# Mutating a minibinder against a Caulobacter toxin

The target is a toxin from Caulobacter, or possibly one domain of it.

Target sequence: MSRLAFRPLARKDLRDIWNYSHDRWGAKRADDYASGLNKLLKRLAAGPSLGEACGHVRDGYRRHPSGSHMIYYRLADRGIEVVRILHQQMDPGSRL

Starting minibinder: VLDEFASAAERVAPPEDARILRRLKRRVRRGEGRLSKRVRQSIQYYAFLMRSLGPEDEEDADPETRRRIRRARRLARRVKRRLA

Structure prediction before any mutation:
């Protein structure tokens, strides 16, 4: 059994990504992009080792790219907790 | 269908999202069939979230919660078609 949890900022990140995509490309493309993100998040919850360890940013954190974004997460009791979803051009050190 | 969706989604959403959905519900009711771009877009986002619920979200839920999730997901699909 795997669980997918979001920190408040990560939930806002997802909302912001969807809204940006919607404003730029419309609802269909926003849904498509965010659906790919969600599918990957569910895969990470089921197999957290799929991402790369990024202890240099924070001990215990892992990351995995999704399109133009990087998912930062940590292991939780029965899955993962998503910490942030940042554009790959952003500095994770200032945002985590 | 929008009012129905907001009510159904509110019942299964985390507290922060439930608060936002309550505000969206009030605006849908006051809008007399017309919605601002921001309100429409926010509804579309929550419909996307509810459509993302799947068997893994139902697995540990009691029967009532499972019914609420399935209803919210069904209504979210109708909202997507309506606002497409």
């Amino acid at each position: 059994m795997s669980r997918l949890a979001f920190r408040p900022l990560a939930r806002k990140d997802l909302r912001d990504i969807w809204n940006y995509s919607h404003d730029r490309w419309g609802a269909k493309r926003a849904d498509d992009y965010a659906s790919g993100l969600n599918k990957l998040l569910k895969r990470l919850a089921a197999g957290p080792s799929l991402g790369e360890a990024c202890g240099h940013v924070r001990d215990g954190y892992r990351r995995h790219p999704s399109g133009s974004h990087m998912i930062y997460y940590r292991l939780a009791d029965r899955g993962i907790e998503v910490v942030r979803i940042l554009h790959q051009q952003m500095d994770p050190g200032s945002r985590l | 269908v929008l009012d129905e969706f907001a009510s159904a989604a509110e019942r299964v959403a985390p507290p922060e999202d439930a608060r936002i959905l309550r505000r969206l519900k009030r605006r849908v009711r006051r809008g007399e069939g017309r919605l601002s771009k921001r309100v429409r877009q926010s509804i579309q986002y929550y419909a996307f979230l509810m459509r993302s619920l799947g068997p893994e979200d139902e697995e540990d839920a009691d029967p009532e919660t499972r019914r609420r999730i399935r209803r919210a997901r069904r209504l979210a699909r109708r909202v997507k078609r309506r606002l497409a």

Every structure and binding outcome here comes from prediction rather than experiment.

## Trial 1: E16Y, F48I, D60V

With E16Y, F48I and D60V, the binder scores far below the starting design, and no reliable complex emerges. Its original Phe48, in helix 3, lies against the target's Trp18, Asp31, Ala34 and Ser35, a patch that the smaller, branched isoleucine may cover poorly. Binder Glu16 has no lasting contact and Asp60 only grazes target Arg3, so Phe48 is the likeliest loss, though the mutations cannot be separated.

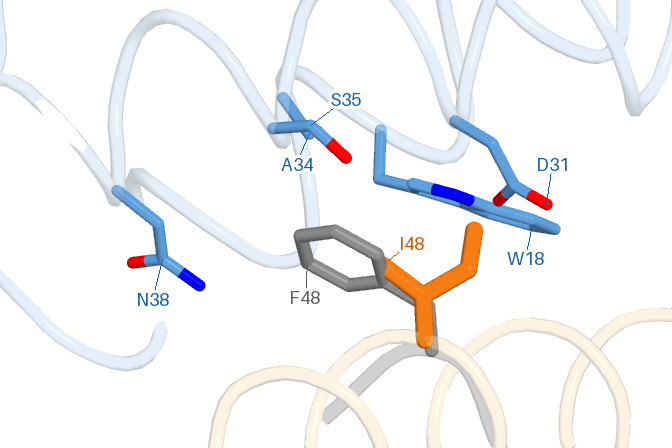
F48I, laid onto the earlier pose near target Trp18, Asp31, Ala34 and Ser35, with the old side chain gray, the new one orange and target residues blue. Here and below, any dashes link polar atoms that lie close in one sampled model; the text follows the consensus of the predictions, so the two can differ.

## Trial 2: Y45G

Y45G makes predicted binding much weaker. The binder's Tyr45, also in helix 3, rests against target Arg15 and Trp18; with glycine, the binder finds no dependable placement. Glycine removes the whole side chain and tends to loosen helices, and either effect could contribute.

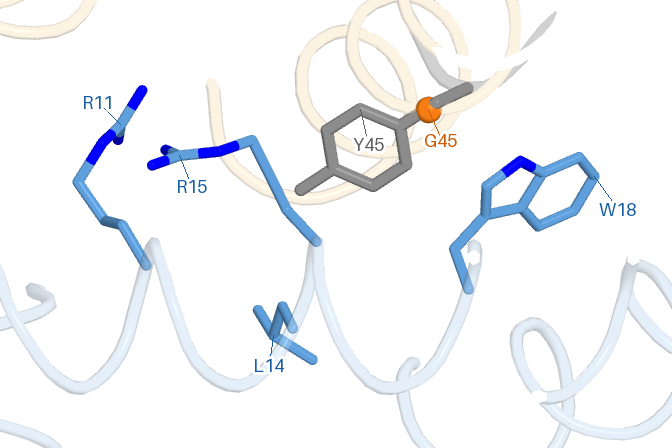
Y45G with target Arg11, Leu14, Arg15 and Trp18.

## Trial 3: G54L

G54L is predicted to impair binding. Gly54, in a binder loop, brushes target Lys42, whereas leucine brushes Arg11. The binder's Ser52 and Leu53 gain packing against target Asn38, and its Asp57 pairs with Arg3. However, Ser52 loses its hydrogen bond to Asn38, and Phe48 loses contact with Asp31 and Ser35. The loop may need glycine's flexibility to seat the neighboring helix.

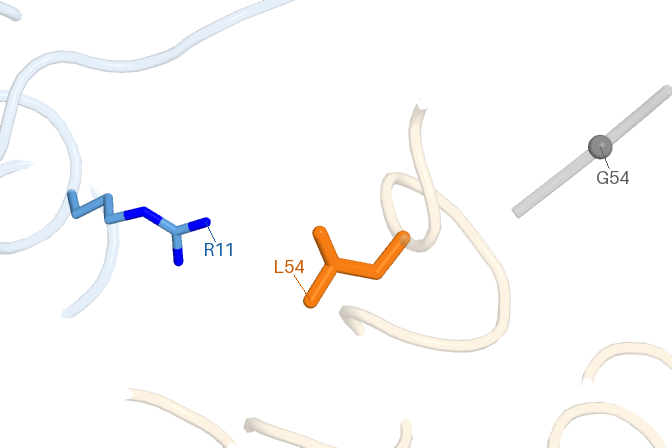
G54L near target Arg11, with the old binder laid onto the new pose.

## Trial 4: D17W

D17W leaves predicted binding about the same. Asp17, in binder helix 2, forms a salt bridge with target Arg11, which tryptophan only skims. The adjacent Glu16 takes over that bridge, perhaps cushioning the loss. Binder Leu53 also gains contact with target Phe6 and Asn38, while Glu56 lets go of Lys42. The starting design remains the best design so far.

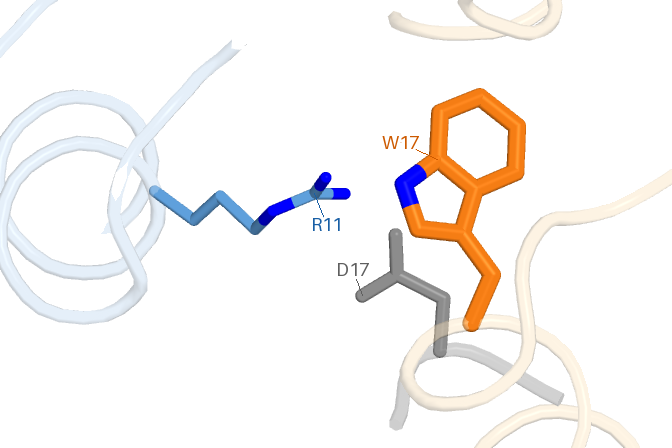
D17W beside target Arg11.

## Trial 5: R51Q, D60G, K80V

The combination of R51Q, D60G and K80V scores far below the best design so far, with no trustworthy binding position. Arg51, in binder helix 3, forms a salt bridge with target Asp31 that neutral glutamine cannot reproduce. Lys80, in helix 4, lightly touches the same aspartate, and the loop residue Asp60 is marginal. Removing positive charge near Asp31 is a plausible cause, but no mutation is tested alone.

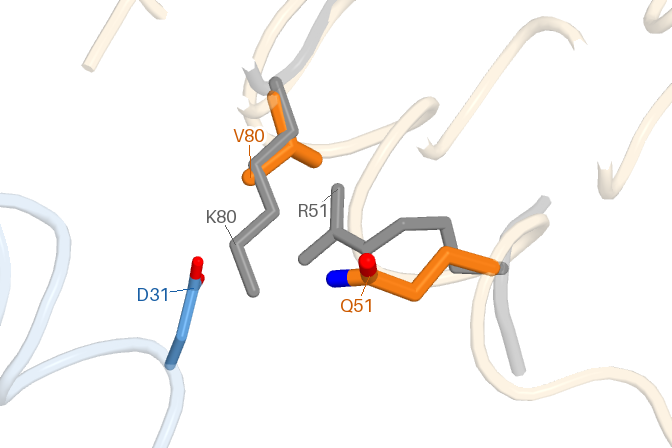
R51Q and K80V around target Asp31.

## Trial 6: Q41R, F48Q, D60Y

Under Q41R, F48Q and D60Y, the modelled interaction gets much weaker. Gln41, in binder helix 3, lies against target Trp18 and His22 and hydrogen-bonds to Asn19, His22 and Asp23. Arginine keeps the packing but trades those bonds for a salt bridge to Asp23. A glutamine amide can both donate and accept hydrogen bonds, whereas arginine's side chain only donates.

Binder Gln48 retains only Asp31 from the phenylalanine's patch, and Tyr60 reaches target Met1. The binder's Gln44 also loses its bond to His22, and Arg51 its bridge to Asp31. New packing by Ser52 and Leu53 apparently cannot offset these combined losses.

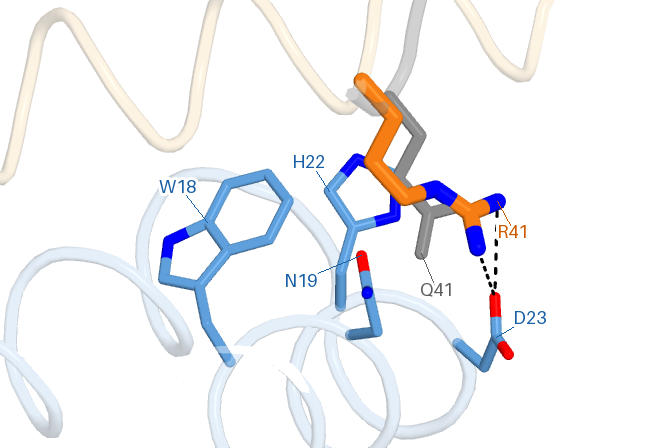
Q41R among target Trp18, Asn19, His22 and Asp23.

## Trial 7: Y45F, F48M, E56Q

Together, Y45F, F48M and E56Q are predicted to bind far worse. Binder Phe45 keeps target Arg15 and Trp18 and adds Leu14, while Met48 keeps Trp18, Asp31 and Ala34 but loses Ser35. In the loop, Glu56 gives up its packing and salt bridge with target Lys42, and the glutamine merely grazes Ser2. Most contacts survive, so they do not fully explain so large a drop.

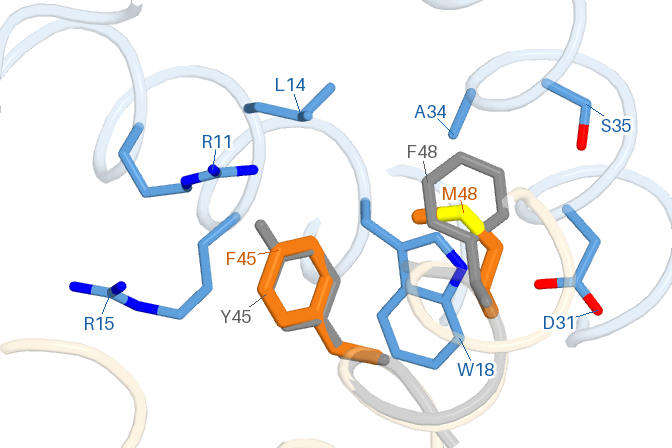
Y45F and F48M with target residues including Leu14, Arg15, Trp18, Asp31 and Ala34.

## Trial 8: Y45V

Predicted binding is far weaker with Y45V, and the model cannot settle on a complex. Valine is hydrophobic, but it is probably too short to replace the tyrosine ring against target Arg15 and Trp18. Its branching near the backbone also suits a helix poorly.

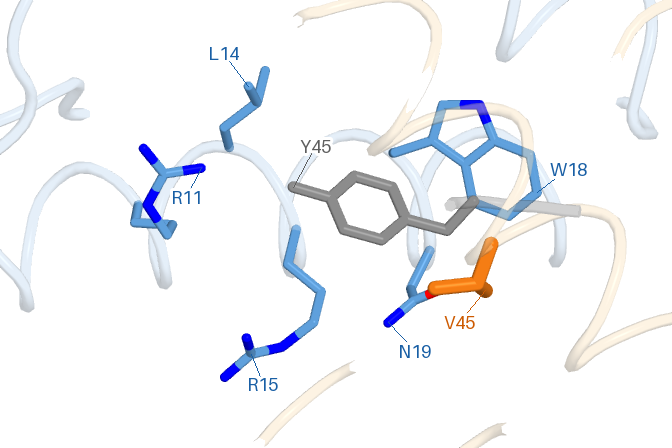
Y45V, laid onto the earlier pose near target Leu14, Arg15 and Trp18.

## Trial 9: D17W, F48T, G54E

A variant carrying D17W, F48T and G54E scores far below the best design so far and has no credible docking arrangement. D17W alone is roughly neutral, which directs suspicion to the other mutations. Small, polar threonine offers little of the binder's Phe48 surface to target Trp18 and Ala34, and glutamate replaces the flexible loop glycine near target Lys42. Either could be responsible.

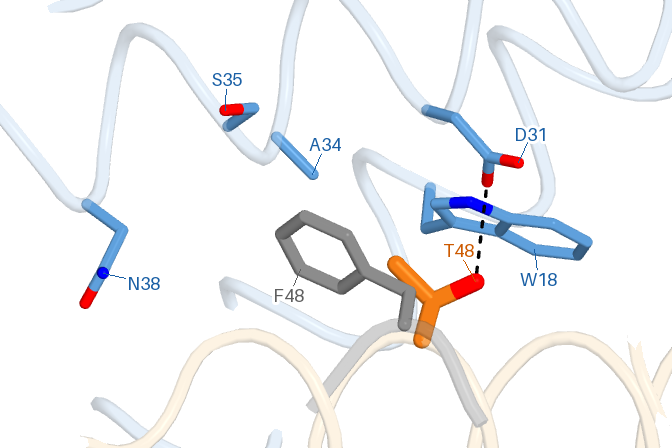
F48T with target Trp18, Asp31, Ala34, Ser35 and Asn38.

## Trial 10: S52V

With S52V, the modelled interaction is essentially unchanged. Ser52, in binder helix 3, hydrogen-bonds to target Asn38 and, through its backbone, to Lys42. Valine lacks the hydroxyl but nestles against Asn38 and bonds to both through its backbone.

Elsewhere, binder Leu53 gains target Phe6, Asp57 pairs with Arg3, and Glu56 moves from Lys42 to Ala5, while Phe48 loses Ser35. The exchanges seem to balance, and the starting design is retained.

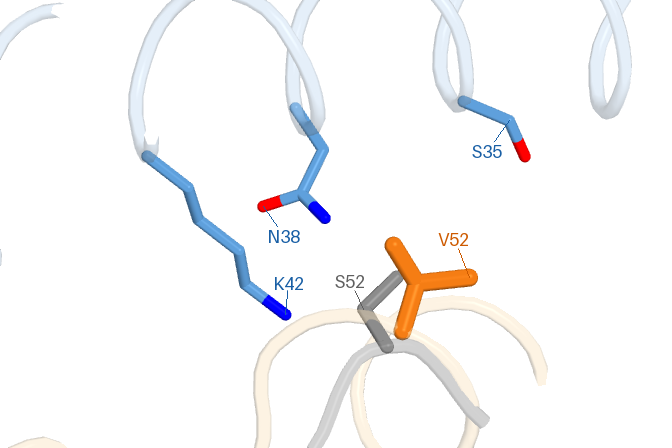
S52V near target Ser35, Asn38 and Lys42.

## Trial 11: V1M, D17E, L49H

V1M, D17E and L49H together are predicted to improve binding. Where binder Asp17 bridges to target Arg11, the longer Glu17 lies along Arg11 and forms a salt bridge with Arg15. Binder residue 1 makes no persistent contact before or after, and His49 loses the leucine's faint touch on target Leu14. The binder's Phe48 also loses Ser35, and Ser52 its bond to Asn38.

Glutamate's extra reach is an attractive explanation, although it is not isolated here. All three mutations are carried forward in the new best design so far.

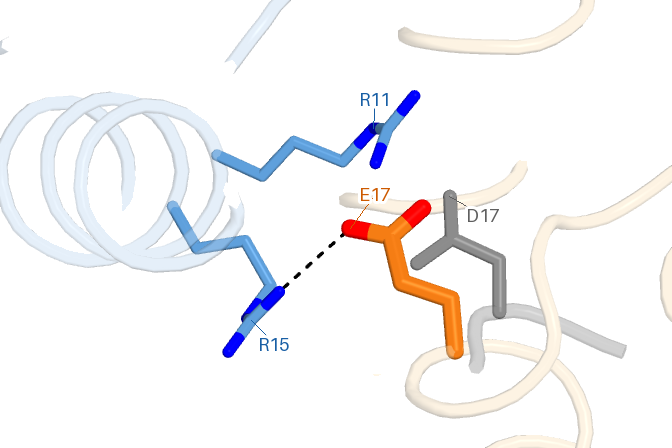
D17E with target Arg11 and Arg15.

## Trial 12: Y45D

Y45D is predicted to impair binding severely, leaving the binder's position uncertain. Aspartate might seem a good partner for target Arg15, but the tyrosine it replaces also covers Trp18. A short, charged side chain probably cannot supply that surface and would be costly to bury.

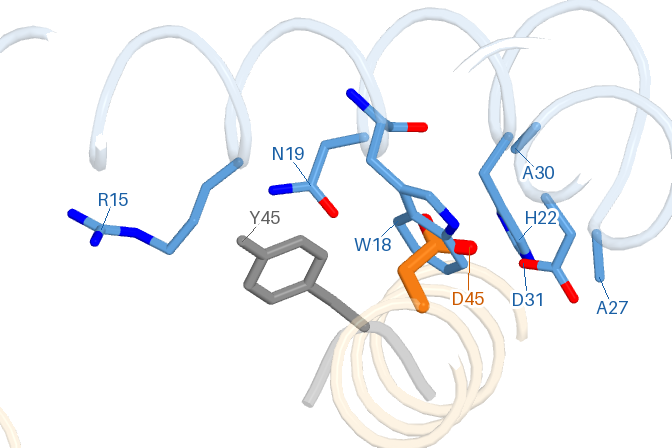
Y45D, laid onto the earlier pose with target residues including Arg15, Trp18, Asn19 and His22.

## Trial 13: P14A

The P14A variant scores above the best design so far and replaces it. Proline and alanine at this binder loop position both sit against target Arg11, so the contacts do not explain the gain. Alanine allows more backbone freedom, which might help the nearby helix 2 settle against the target.

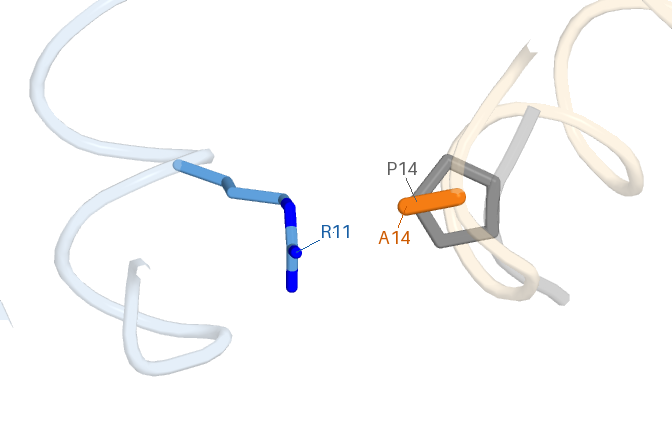
P14A beside target Arg11.

## Trial 14: R27A

Adding R27A makes predicted binding stronger, and the mutation is kept. Neither arginine nor alanine at this position in binder helix 2 has a stable contact with the target. Elsewhere, binder Tyr45 gains target Leu14, Ser52 recovers its hydrogen bond to Asn38, and Leu53 meets Phe6, while Glu56 loses its bridge to Lys42. The effect appears indirect, perhaps through alanine's preference for helices or a small shift in the binder's fold.

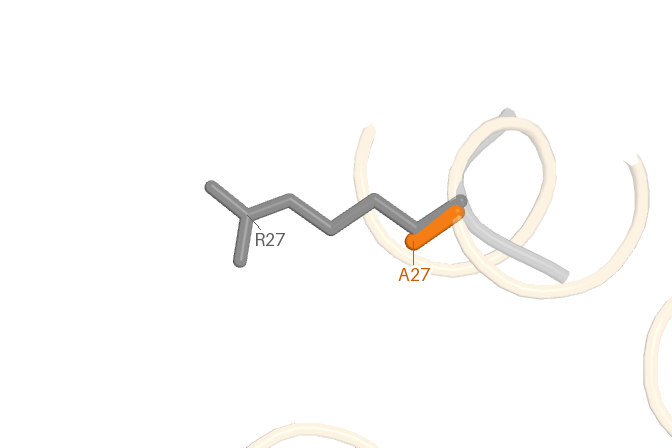
R27A, with no target residue close enough to be drawn.

## Trial 15: E17S

With E17S, the binder is predicted to bind far worse. In the best design so far, Glu17 lies along target Arg11 and forms salt bridges with both Arg11 and Arg15. Short, neutral serine only brushes Arg11. The binder's Tyr45 also loses Leu14, Ser52 its bond to Asn38, and Leu53 its contact with Lys42.

Unlike in trial 4, no neighbor takes over the lost salt bridge. This suggests that the target's arginines need an acidic partner nearby.

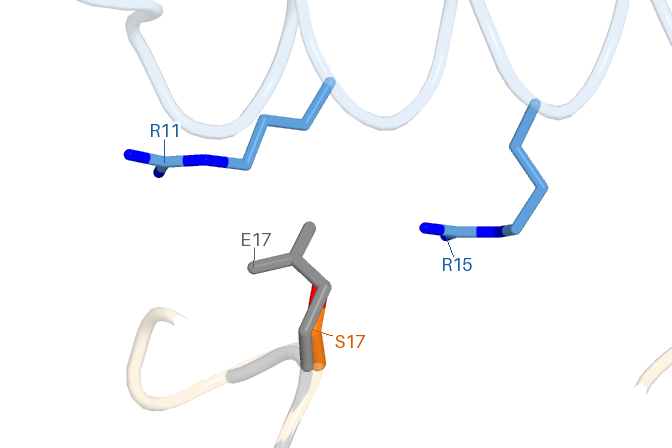
E17S with target Arg11 and Arg15.

## Trial 16: Y45L

The modelled interaction gets far weaker with Y45L, and no convincing complex forms. Binder Tyr45 now spans target Leu14, Arg15 and Trp18. Leucine is hydrophobic and favors helices, so the result suggests that those properties are not enough to replace tyrosine's length and shape.

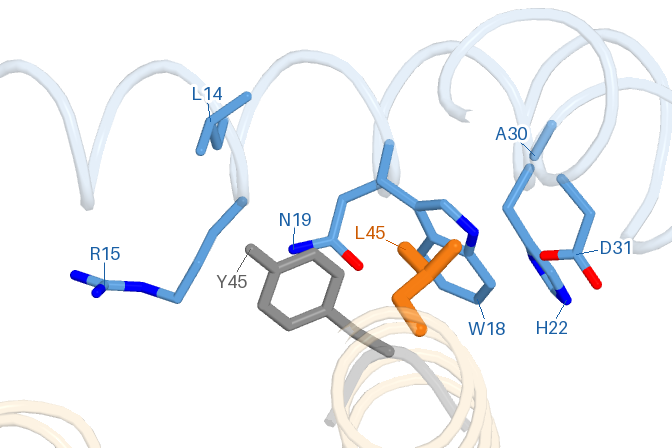
Y45L, laid onto the earlier pose with target residues including Leu14, Arg15 and Trp18.

## Trial 17: Y45F

Y45F on its own scores far below the best design so far. Phenylalanine preserves the contacts with target Leu14, Arg15 and Trp18, and the only loss is binder Glu56's touch on target Ala5. The contacts hardly account for the drop. Since the mutation removes only a hydroxyl, that group appears to matter along with the ring, though no hydrogen-bond partner on the target is evident. This mutation may also have contributed in trial 7.

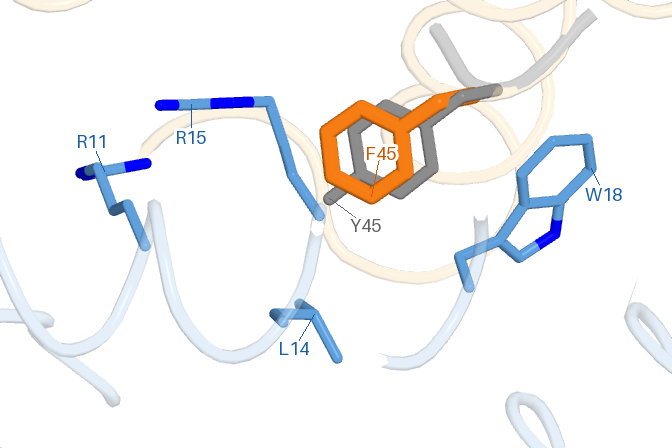
Y45F with target Arg11, Leu14, Arg15 and Trp18.

## Trial 18: E17R, F48I, D57F

Combining E17R, F48I and D57F makes predicted binding much weaker, with no reliable placement. Binder Arg17 puts positive charge where glutamate pairs with target Arg11 and Arg15. Ile48 removes the ring that covers Trp18, Asp31 and Ala34, and Phe57, in the loop, cannot keep the aspartate's salt bridge to Arg3. Each is a plausible liability, and their shares are unknown.

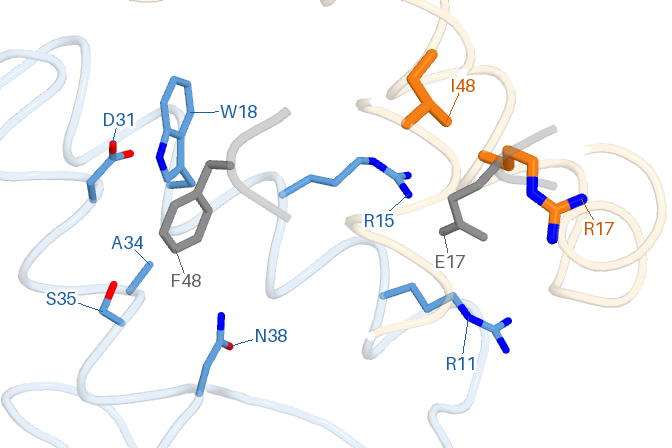
E17R and F48I, laid onto the earlier pose with target residues including Arg11, Arg15, Trp18, Asp31 and Ala34.

## The final design

The best design overall comes from trial 14 and carries V1M, P14A, D17E, R27A and L49H. It is predicted to bind far better than the starting design, and its interface is modelled with confidence.

Final sequence: MLDEFASAAERVAAPEEARILRRLKRAVRRGEGRLSKRVRQSIQYYAFHMRSLGPEDEEDADPETRRRIRRARRLARRVKRRLA

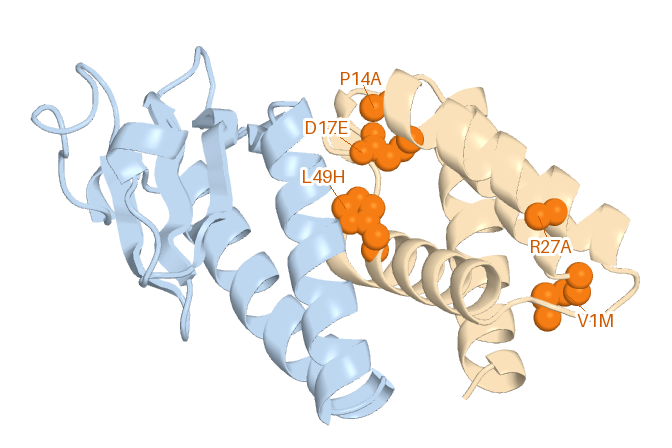
The final complex, with the target pale blue, the binder pale orange and the side chains that differ from the start as orange spheres.

## What this target wants from a binder

The predictions favor a binder whose helix 3 surrounds target Trp18 with Gln41, Gln44, Tyr45 and Phe48. Position 45 is the most clearly demanding: it wants tyrosine, and glycine, valine, aspartate, leucine and even phenylalanine all score far below it. The predictions also favor keeping the Phe48 ring, the hydrogen-bonding amide of Gln41 and the charge of Arg51 opposite target Asp31, although these are only ever changed alongside other residues.

Target Arg11 and Arg15 are best served by an acidic side chain, with glutamate at binder position 17 reaching both. Serine there is strongly disfavored, and arginine is likely to be repelled.

The edge of the interface appears more adaptable. Binder position 52 accepts serine or valine beside target Asn38, and Leu53 lies against Phe6, Asn38 and Lys42. The binder's Asp57 and Asp60 pair with target Arg3 and Arg78, while its Glu56 bridge to Lys42 can be lost without a predicted penalty overall. Glycine is preferred over leucine at position 54, and alanine is favored at positions 14 and 27, probably for indirect reasons.

Above all, the predictions argue against shrinking the aromatic side chains around Trp18, removing the Tyr45 hydroxyl, or leaving the target's Arg11 and Arg15 without an acidic partner.